# Fitting a nanobody to a helical face of a DUF6884 protein

A helical surface that mixes greasy and charged side chains poses two problems at once. A binder has to cover the hydrophobic residues closely, and it has to leave the neighboring charges with either a partner or access to water. The site considered here, on a DUF6884 domain-containing protein from Thermoactinomyces, was of this kind, and the binder was a 112-residue nanobody.

Target sequence: MKIAFVSCSKMKREIRCPACEMFTSALFRKAFSYCKDHYDQVYILSAHYGLLHEKQMIAPFDRAMRQLSASQRRDWAVRVHIQLLDQLRKQSIAWEEIELVAFYAGEDYRTFLIELFPETIPVVVPLAGLPIGKQLRFFKEQGY

Starting nanobody: EVQLVESGGGLVQAGGSLRLSCVASGIGANLDGMAWYRQPPGNERDWVATIYYEYTKYADSVKGRFTVSRDNAKNTLYLQMNSLEPEDTATYYCWDALEDIWGQGTLVTVSS

A model of the two together, with the target as the first chain:
Amino acid sequence: MKIAFVSCSKMKREIRCPACEMFTSALFRKAFSYCKDHYDQVYILSAHYGLLHEKQMIAPFDRAMRQLSASQRRDWAVRVHIQLLDQLRKQSIAWEEIELVAFYAGEDYRTFLIELFPETIPVVVPLAGLPIGKQLRFFKEQGY
Amino acid sequence: EVQLVESGGGLVQAGGSLRLSCVASGIGANLDGMAWYRQPPGNERDWVATIYYEYTKYADSVKGRFTVSRDNAKNTLYLQMNSLEPEDTATYYCWDALEDIWGQGTLVTVSS
């Protein structure tokens, strides 16, 4: 089983809606659609909510990862890790069934979270180091 | 509303042991996804351990010395601390990560 994480965007709707509909930036929409086609599960990373399932009903929020201290980002990562374990358990998925974890998220979101995965689970950051324009080009070239 | 209360802190000599308790109470309280943190005097909180059902993970600084466990019948989370060092001096907190609720903390002082 392959899992992808997509960070949320600053641009958001102003009403309560499913998480996958909340974030309106071109980068988020392309990354989310791409990951839905290429991974078995896709989760959204939010500085406010932690780990979001795509259908989870959420209210808009005004909190960014860059506003958090390093200590707060570590706390956030621990919460996301526990939330993921809870999501997998609810679906009767054993931790050992995970083949790959992919991050479509900036360093603020992924750095401390990656440290919490067992070394036996491969972690990839497919667009690491690419500026936003090159990330958008990657998705466009894939048909997104 | 969920409430968490830590206890079992105190003064102990280096090399000694303590067992901390965290009792969860209130509607919806459970111990499914919990963490222990500590805040040394004058410093930020540091993660110590995570427990989710049978899954446990420890910070490198406490591996092999600390063990997290729980007793669901008593709705209590434990942190067994062995081979204590002066650097383990801190206020220890339990955290319900799913509900985002912290306890008030229990002080541990490890003397030379």

Residues are numbered sequentially along each chain, without an antibody numbering scheme. Every structure and every effect on binding below was a computed estimate, and none was measured.

The target presented Val78, Ile82, Leu85 and Leu116 among Asp75, Arg79, His81, Asp86 and Arg89. In the starting model, the nanobody's framework met Asp75 and Val78, its CDR2 loop lay along the stretch from His81 to Arg89, and its CDR3 loop covered Arg79 and Ile82. Each variant was made from the best design so far, called the working design, and compared with it.

## The CDR2 and CDR3 contacts

The first variant changed lysine 57 to phenylalanine in CDR2 and leucine 98 to phenylalanine in CDR3. Its predicted affinity was improved. Lys57 had rested against target Leu116, whereas Phe57 lay against target His81, Leu85 and Trp95, a cluster well suited to an uncharged aromatic ring. The binder's Tyr55 left His81 and gained hydrogen bonds to target Glu96 and the backbone of target Trp95.

Phe98 kept the leucine's contacts with target Ile82 and Asp86 but dropped Gln83, and binder Ala97 lost its hold on target Arg79. This variant alone could not divide the credit between the edits, and both entered the working design.

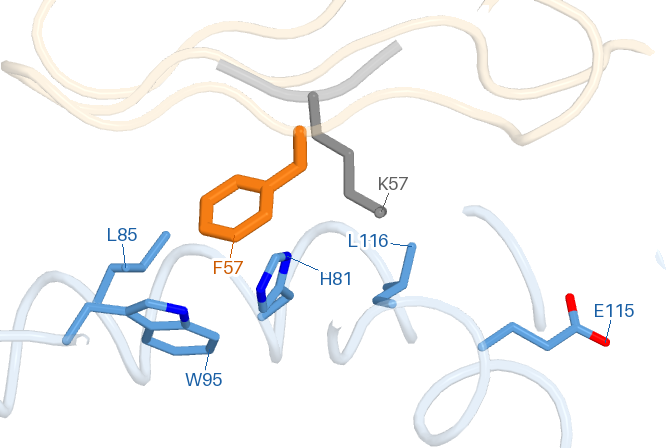
Lysine 57 to phenylalanine, with the old side chain in gray, the new one in orange, and target residues including His81, Leu85, Trp95 and Leu116 in blue. Dashes in these pictures mark polar contacts in a single prediction; the text goes by what most predictions agree on, which may be fewer bonds.

Introducing tyrosine 53 to serine in CDR2 together with tryptophan 95 to serine in CDR3 gave a steep decline in predicted binding. Tyr53 had leaned on target Arg89, and the binder's Trp95 on target Arg79. Ser53 only grazed its arginine, and Ser95 made no lasting contact. Binder Tyr37 also lost its hydrogen bond to target Asp75, and binder Glu54 its salt bridge to Arg89. Binder Asp32 paired with Arg89 instead, but came near the like charge of target Asp86. Serine probably offered the arginines too little surface, although neither edit could be blamed alone. Both were discarded.

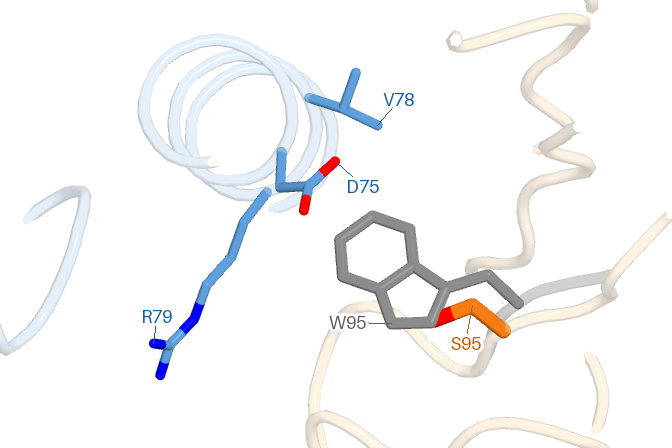
Binder tryptophan 95 to serine, beside target Asp75, Val78 and Arg79.

Phenylalanine 57 to leucine was evaluated next, and the computed call was strongly unfavorable. Leucine left target His81, Leu85 and Trp95 for Leu116, where the original lysine had been. Binder Tyr55 lost both hydrogen bonds, and Glu54 its salt bridge. Hydrophobicity alone was apparently insufficient here, and Phe57 stayed.

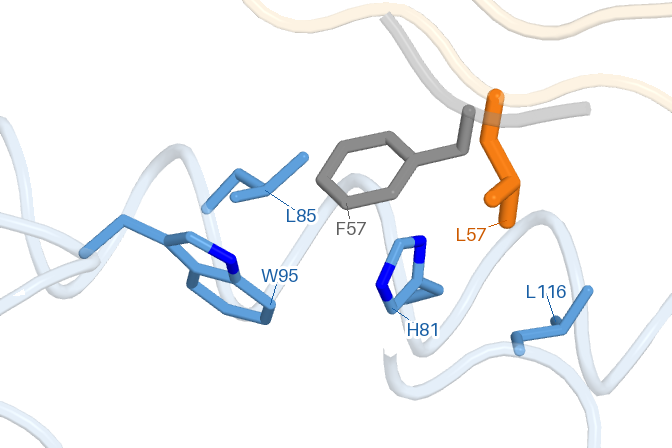
Phenylalanine 57 to leucine, with target His81, Leu85, Trp95 and Leu116.

Changing tyrosine 53 to histidine improved modelled binding. The smaller ring still lay against target Arg89, and in CDR3 the backbone of Ala97 regained its hydrogen bond to target Arg79. The local contacts did not explain why histidine was preferred. His53 was carried forward.

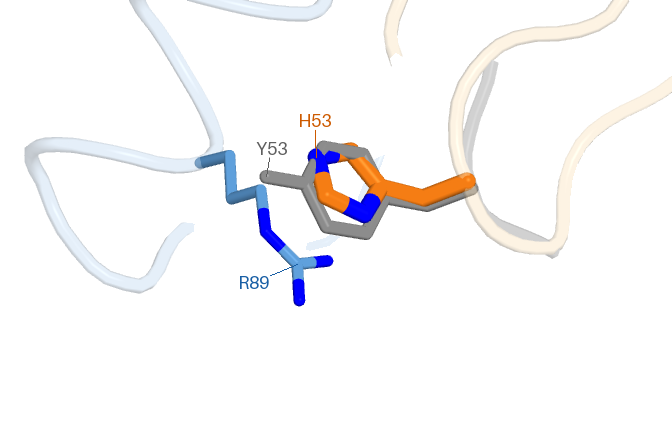
Tyrosine 53 to histidine, next to target Arg89.

## CDR2 at the edge and center of the site

For tyrosine 55 to arginine, predicted affinity was compromised. Arginine formed a salt bridge with target Glu96 and still touched target Trp95, but it gave up the contact with Leu85 and the tyrosine's two hydrogen bonds. A charge pair at the edge of the site, where water competes, probably could not repay those losses. Tyr55 was retained.

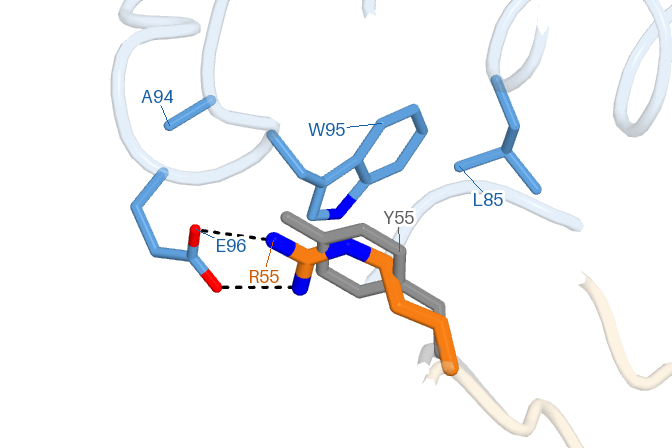
Tyrosine 55 to arginine, with target Leu85, Ala94, Trp95 and Glu96.

Changing threonine 50 to serine produced no real shift in expected binding. Threonine had pressed against target Ile82, while serine, one methyl group smaller, only brushed Val78 and Ile82. That methyl group seemed to contribute little, and the working design kept Thr50.

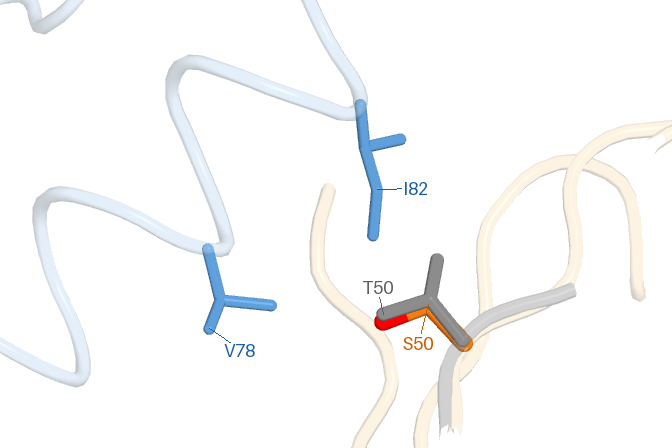
Threonine 50 to serine, near target Val78 and Ile82.

When tyrosine 55 to tryptophan was assessed, the prediction was unfavorable. The larger ring covered target Leu85, Ala94 and Trp95 but made neither of the tyrosine's hydrogen bonds, and the bond from binder Ala97 to target Arg79 also disappeared. Together with the arginine result, this suggested that the position needed both a ring and a well-placed hydroxyl. The edit was dropped.

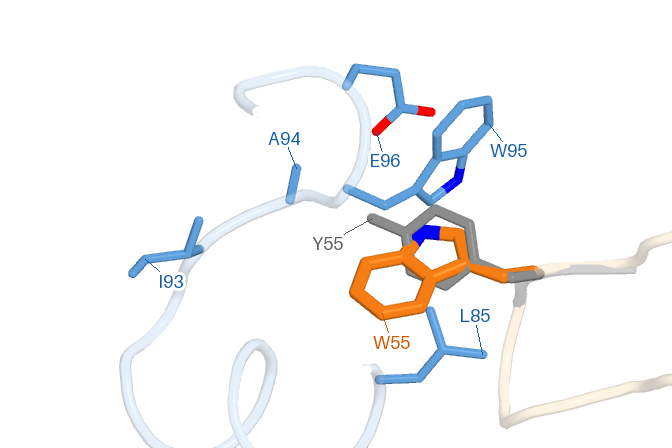
Tyrosine 55 to tryptophan, with target Leu85, Ile93, Ala94, Trp95 and Glu96.

The edit of threonine 50 to histidine strengthened predicted binding. Where threonine had reached only target Ile82, histidine touched Val78, His81, Ile82 and Leu116 and formed a hydrogen bond with His81. The gain came despite the loss of the Ala97 backbone bond to target Arg79. There had probably been unfilled space here, which would explain why trimming the side chain mattered little and enlarging it helped. His50 joined the working design.

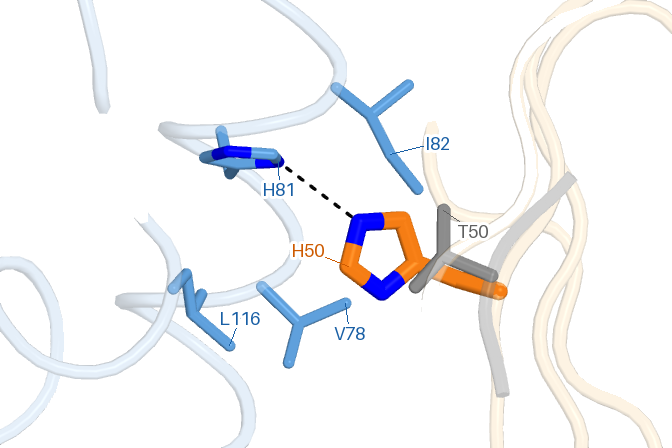
Threonine 50 to histidine, among target Val78, His81, Ile82 and Leu116.

## Around the target's arginines and Ile82

With glutamate 54 to alanine in CDR2 and aspartate 100 to tyrosine in CDR3, predicted affinity was essentially unaltered. The two acids had formed salt bridges with target Arg89 and Arg79, respectively. Ala54 had no steady partner, while Tyr100 lay against Arg79. Either the bridges were worth little, as is common for exposed ones, or the new packing offset their loss. Neither edit was kept.

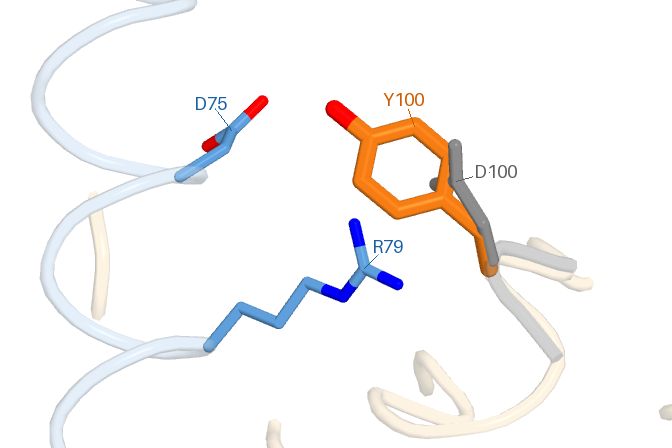
Aspartate 100 to tyrosine, with target Asp75 and Arg79.

Changing glycine 33 to aspartate in CDR1 brought a large decline in computed binding. Glycine had sat just within reach of target Ile82. The variant could not be placed reliably on the target, so its contacts were unknown. One plausible reading was that a charged side chain found neither room nor a partner beside the isoleucine. Gly33 remained.

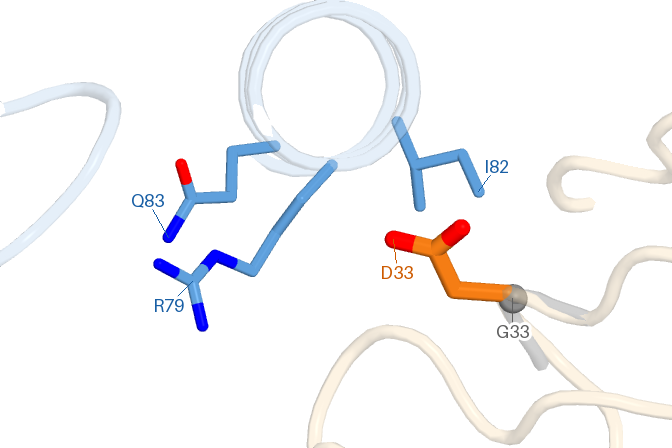
Glycine 33 to aspartate, laid onto the working design's pose, with target Arg79, Ile82 and Gln83.

## CDR2 from position 54 to position 57

Phenylalanine 57 to leucine was tested again, now alongside His50 and His53, and the predicted effect was unfavorable. Leucine once more traded target His81, Leu85 and Trp95 for Leu116, and binder Tyr55 lost its hydrogen bonds and its packing against target Glu96. The penalty was smaller than before, but Phe57 kept its place.

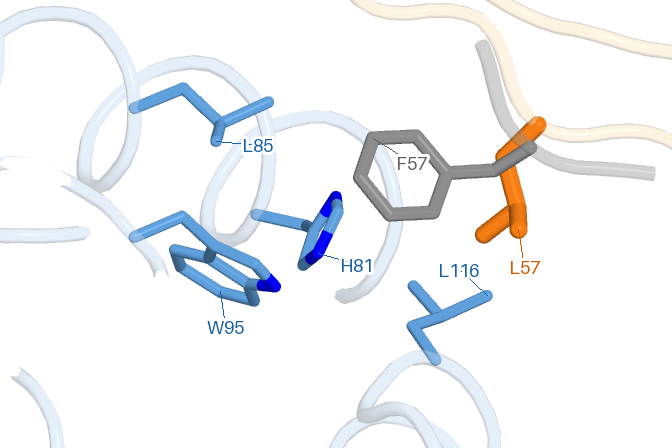
Phenylalanine 57 to leucine in the later working design, with target His81, Leu85, Trp95 and Leu116.

Glutamate 54 to tyrosine had no appreciable effect on modelled binding. The salt bridge to target Arg89 vanished, and the tyrosine found no stable contact. Elsewhere, binder His53 gained a hydrogen bond to Arg89, binder Trp95 reached target Asp75, and binder Ala97 left target Ile82. These changes may have balanced out, and the edit was not adopted.

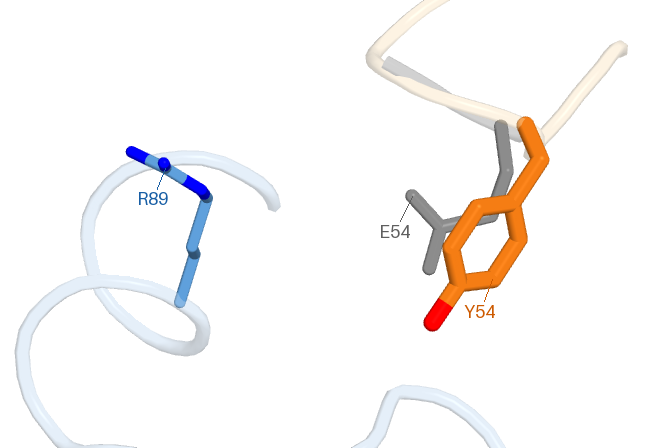
Glutamate 54 to tyrosine, beside target Arg89.

For glutamate 54 to aspartate, expected affinity was likewise about the same. The shorter acid no longer held target Arg89, and no new contact took its place. This was the cleanest sign that the bridge added little. Glu54 was left as it was.

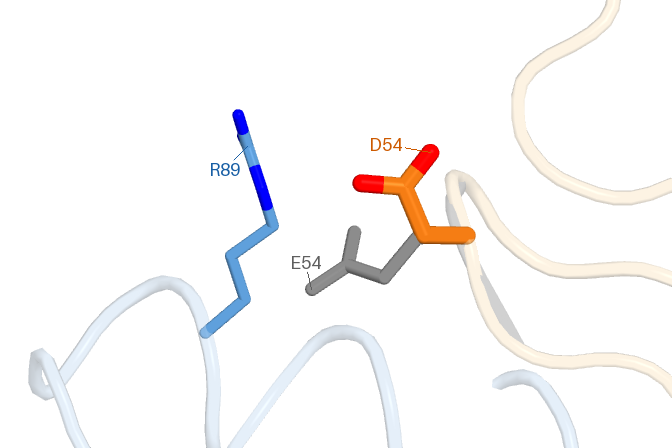
Glutamate 54 to aspartate, beside target Arg89.

Changing phenylalanine 57 to methionine led to a decline in predicted binding. The flexible side chain settled on target Leu116, away from the phenylalanine's three partners. Binder Tyr55 shifted toward target His81 and lost both hydrogen bonds, while binder His50 stopped packing against His81. Methionine, like leucine, seemed unable to stand in for a flat ring, and it was set aside.

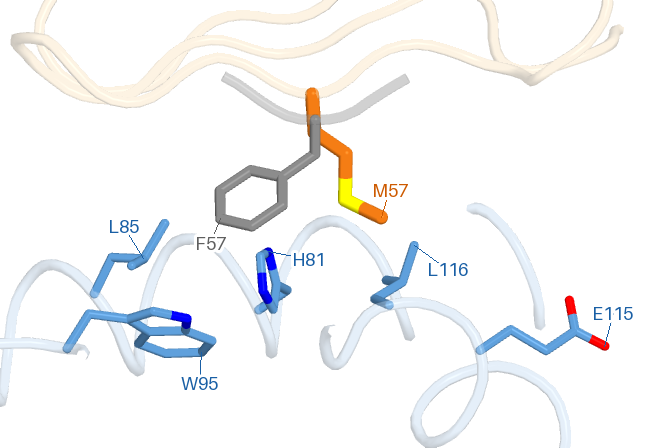
Phenylalanine 57 to methionine, with target His81, Leu85, Trp95, Glu115 and Leu116.

Tyrosine 55 to valine and phenylalanine 57 to leucine were evaluated together, and the computed verdict was strongly unfavorable. Val55 kept only target Leu85, and Leu57 touched target His81 and Leu116, so neither reached target Trp95 or Glu96. The drop exceeded that of leucine alone in the same working design, suggesting that Tyr55 contributed even without its hydrogen bonds. Neither edit was carried forward.

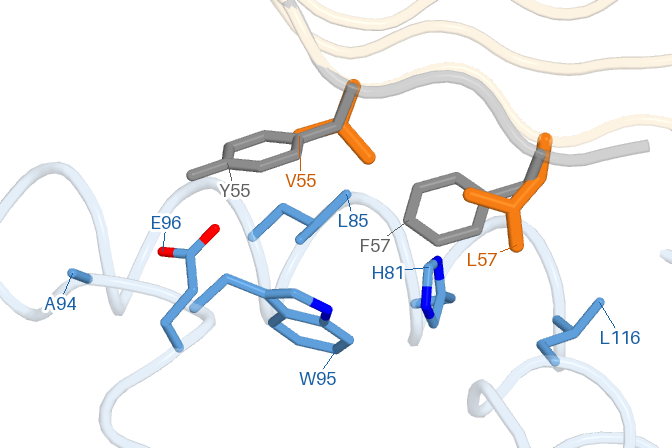
Tyrosine 55 to valine and phenylalanine 57 to leucine, with target residues including His81, Leu85, Trp95, Glu96 and Leu116.

Phenylalanine 57 to glutamine weakened modelled binding. Glutamine rested on target Leu116 and formed a hydrogen bond with its backbone, but the contacts with target His81, Leu85 and Trp95 were gone. So were both hydrogen bonds of binder Tyr55 and the packing of binder His50 against His81. One new polar bond apparently could not replace a ring that also supported its neighbors, and the working design stood.

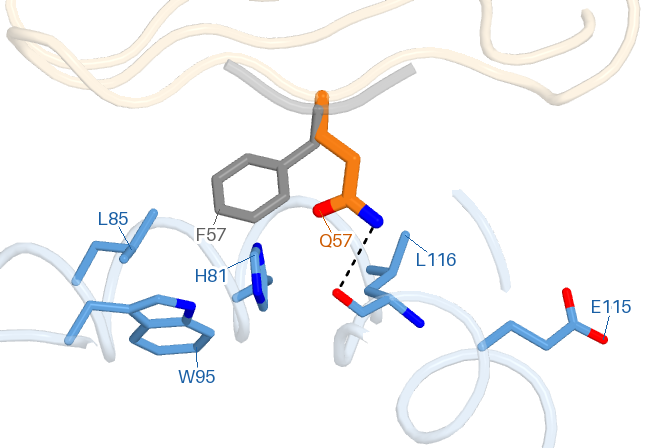
Phenylalanine 57 to glutamine, with target His81, Leu85, Trp95, Glu115 and Leu116.

## The whole interface

The best design overall carried four edits: threonine 50 to histidine, tyrosine 53 to histidine, lysine 57 to phenylalanine and leucine 98 to phenylalanine. It was predicted to bind far better than the starting nanobody, and its interface was modelled with confidence.

Final nanobody: EVQLVESGGGLVQAGGSLRLSCVASGIGANLDGMAWYRQPPGNERDWVAHIYHEYTFYADSVKGRFTVSRDNAKNTLYLQMNSLEPEDTATYYCWDAFEDIWGQGTLVTVSS

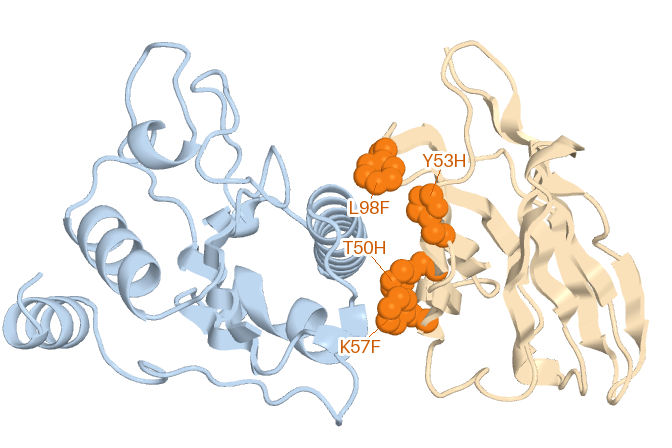
The final complex, with the target in pale blue, the binder in pale orange and the side chains that differ from the start as orange spheres.

The predictions favored a group of rings in CDR2. Position 57 did best with phenylalanine against target His81, Leu85 and Trp95. Position 55 did best with tyrosine, which bonded to target Glu96 and the Trp95 backbone. Histidine suited position 50, amid target Val78, His81, Ile82 and Leu116, and also position 53, against target Arg89.

Around this core, binder Tyr52 met target Leu85, Asp86 and Arg89, binder Trp95 and Phe98 covered target Val78, Arg79 and Ile82, and framework residues held target Asp75. None of these binder residues was tested alone. Position 54 tolerated every replacement tried, so its salt bridge appeared dispensable.

The predictions argued against non-aromatic residues at 57, arginine or tryptophan at 55, aspartate in place of Gly33, and shrinking the rings at 53 and 95 together. On this surface they favored close aromatic packing with well-placed hydrogen bonds, and a new salt bridge or lone hydrogen bond did not make up for giving that away.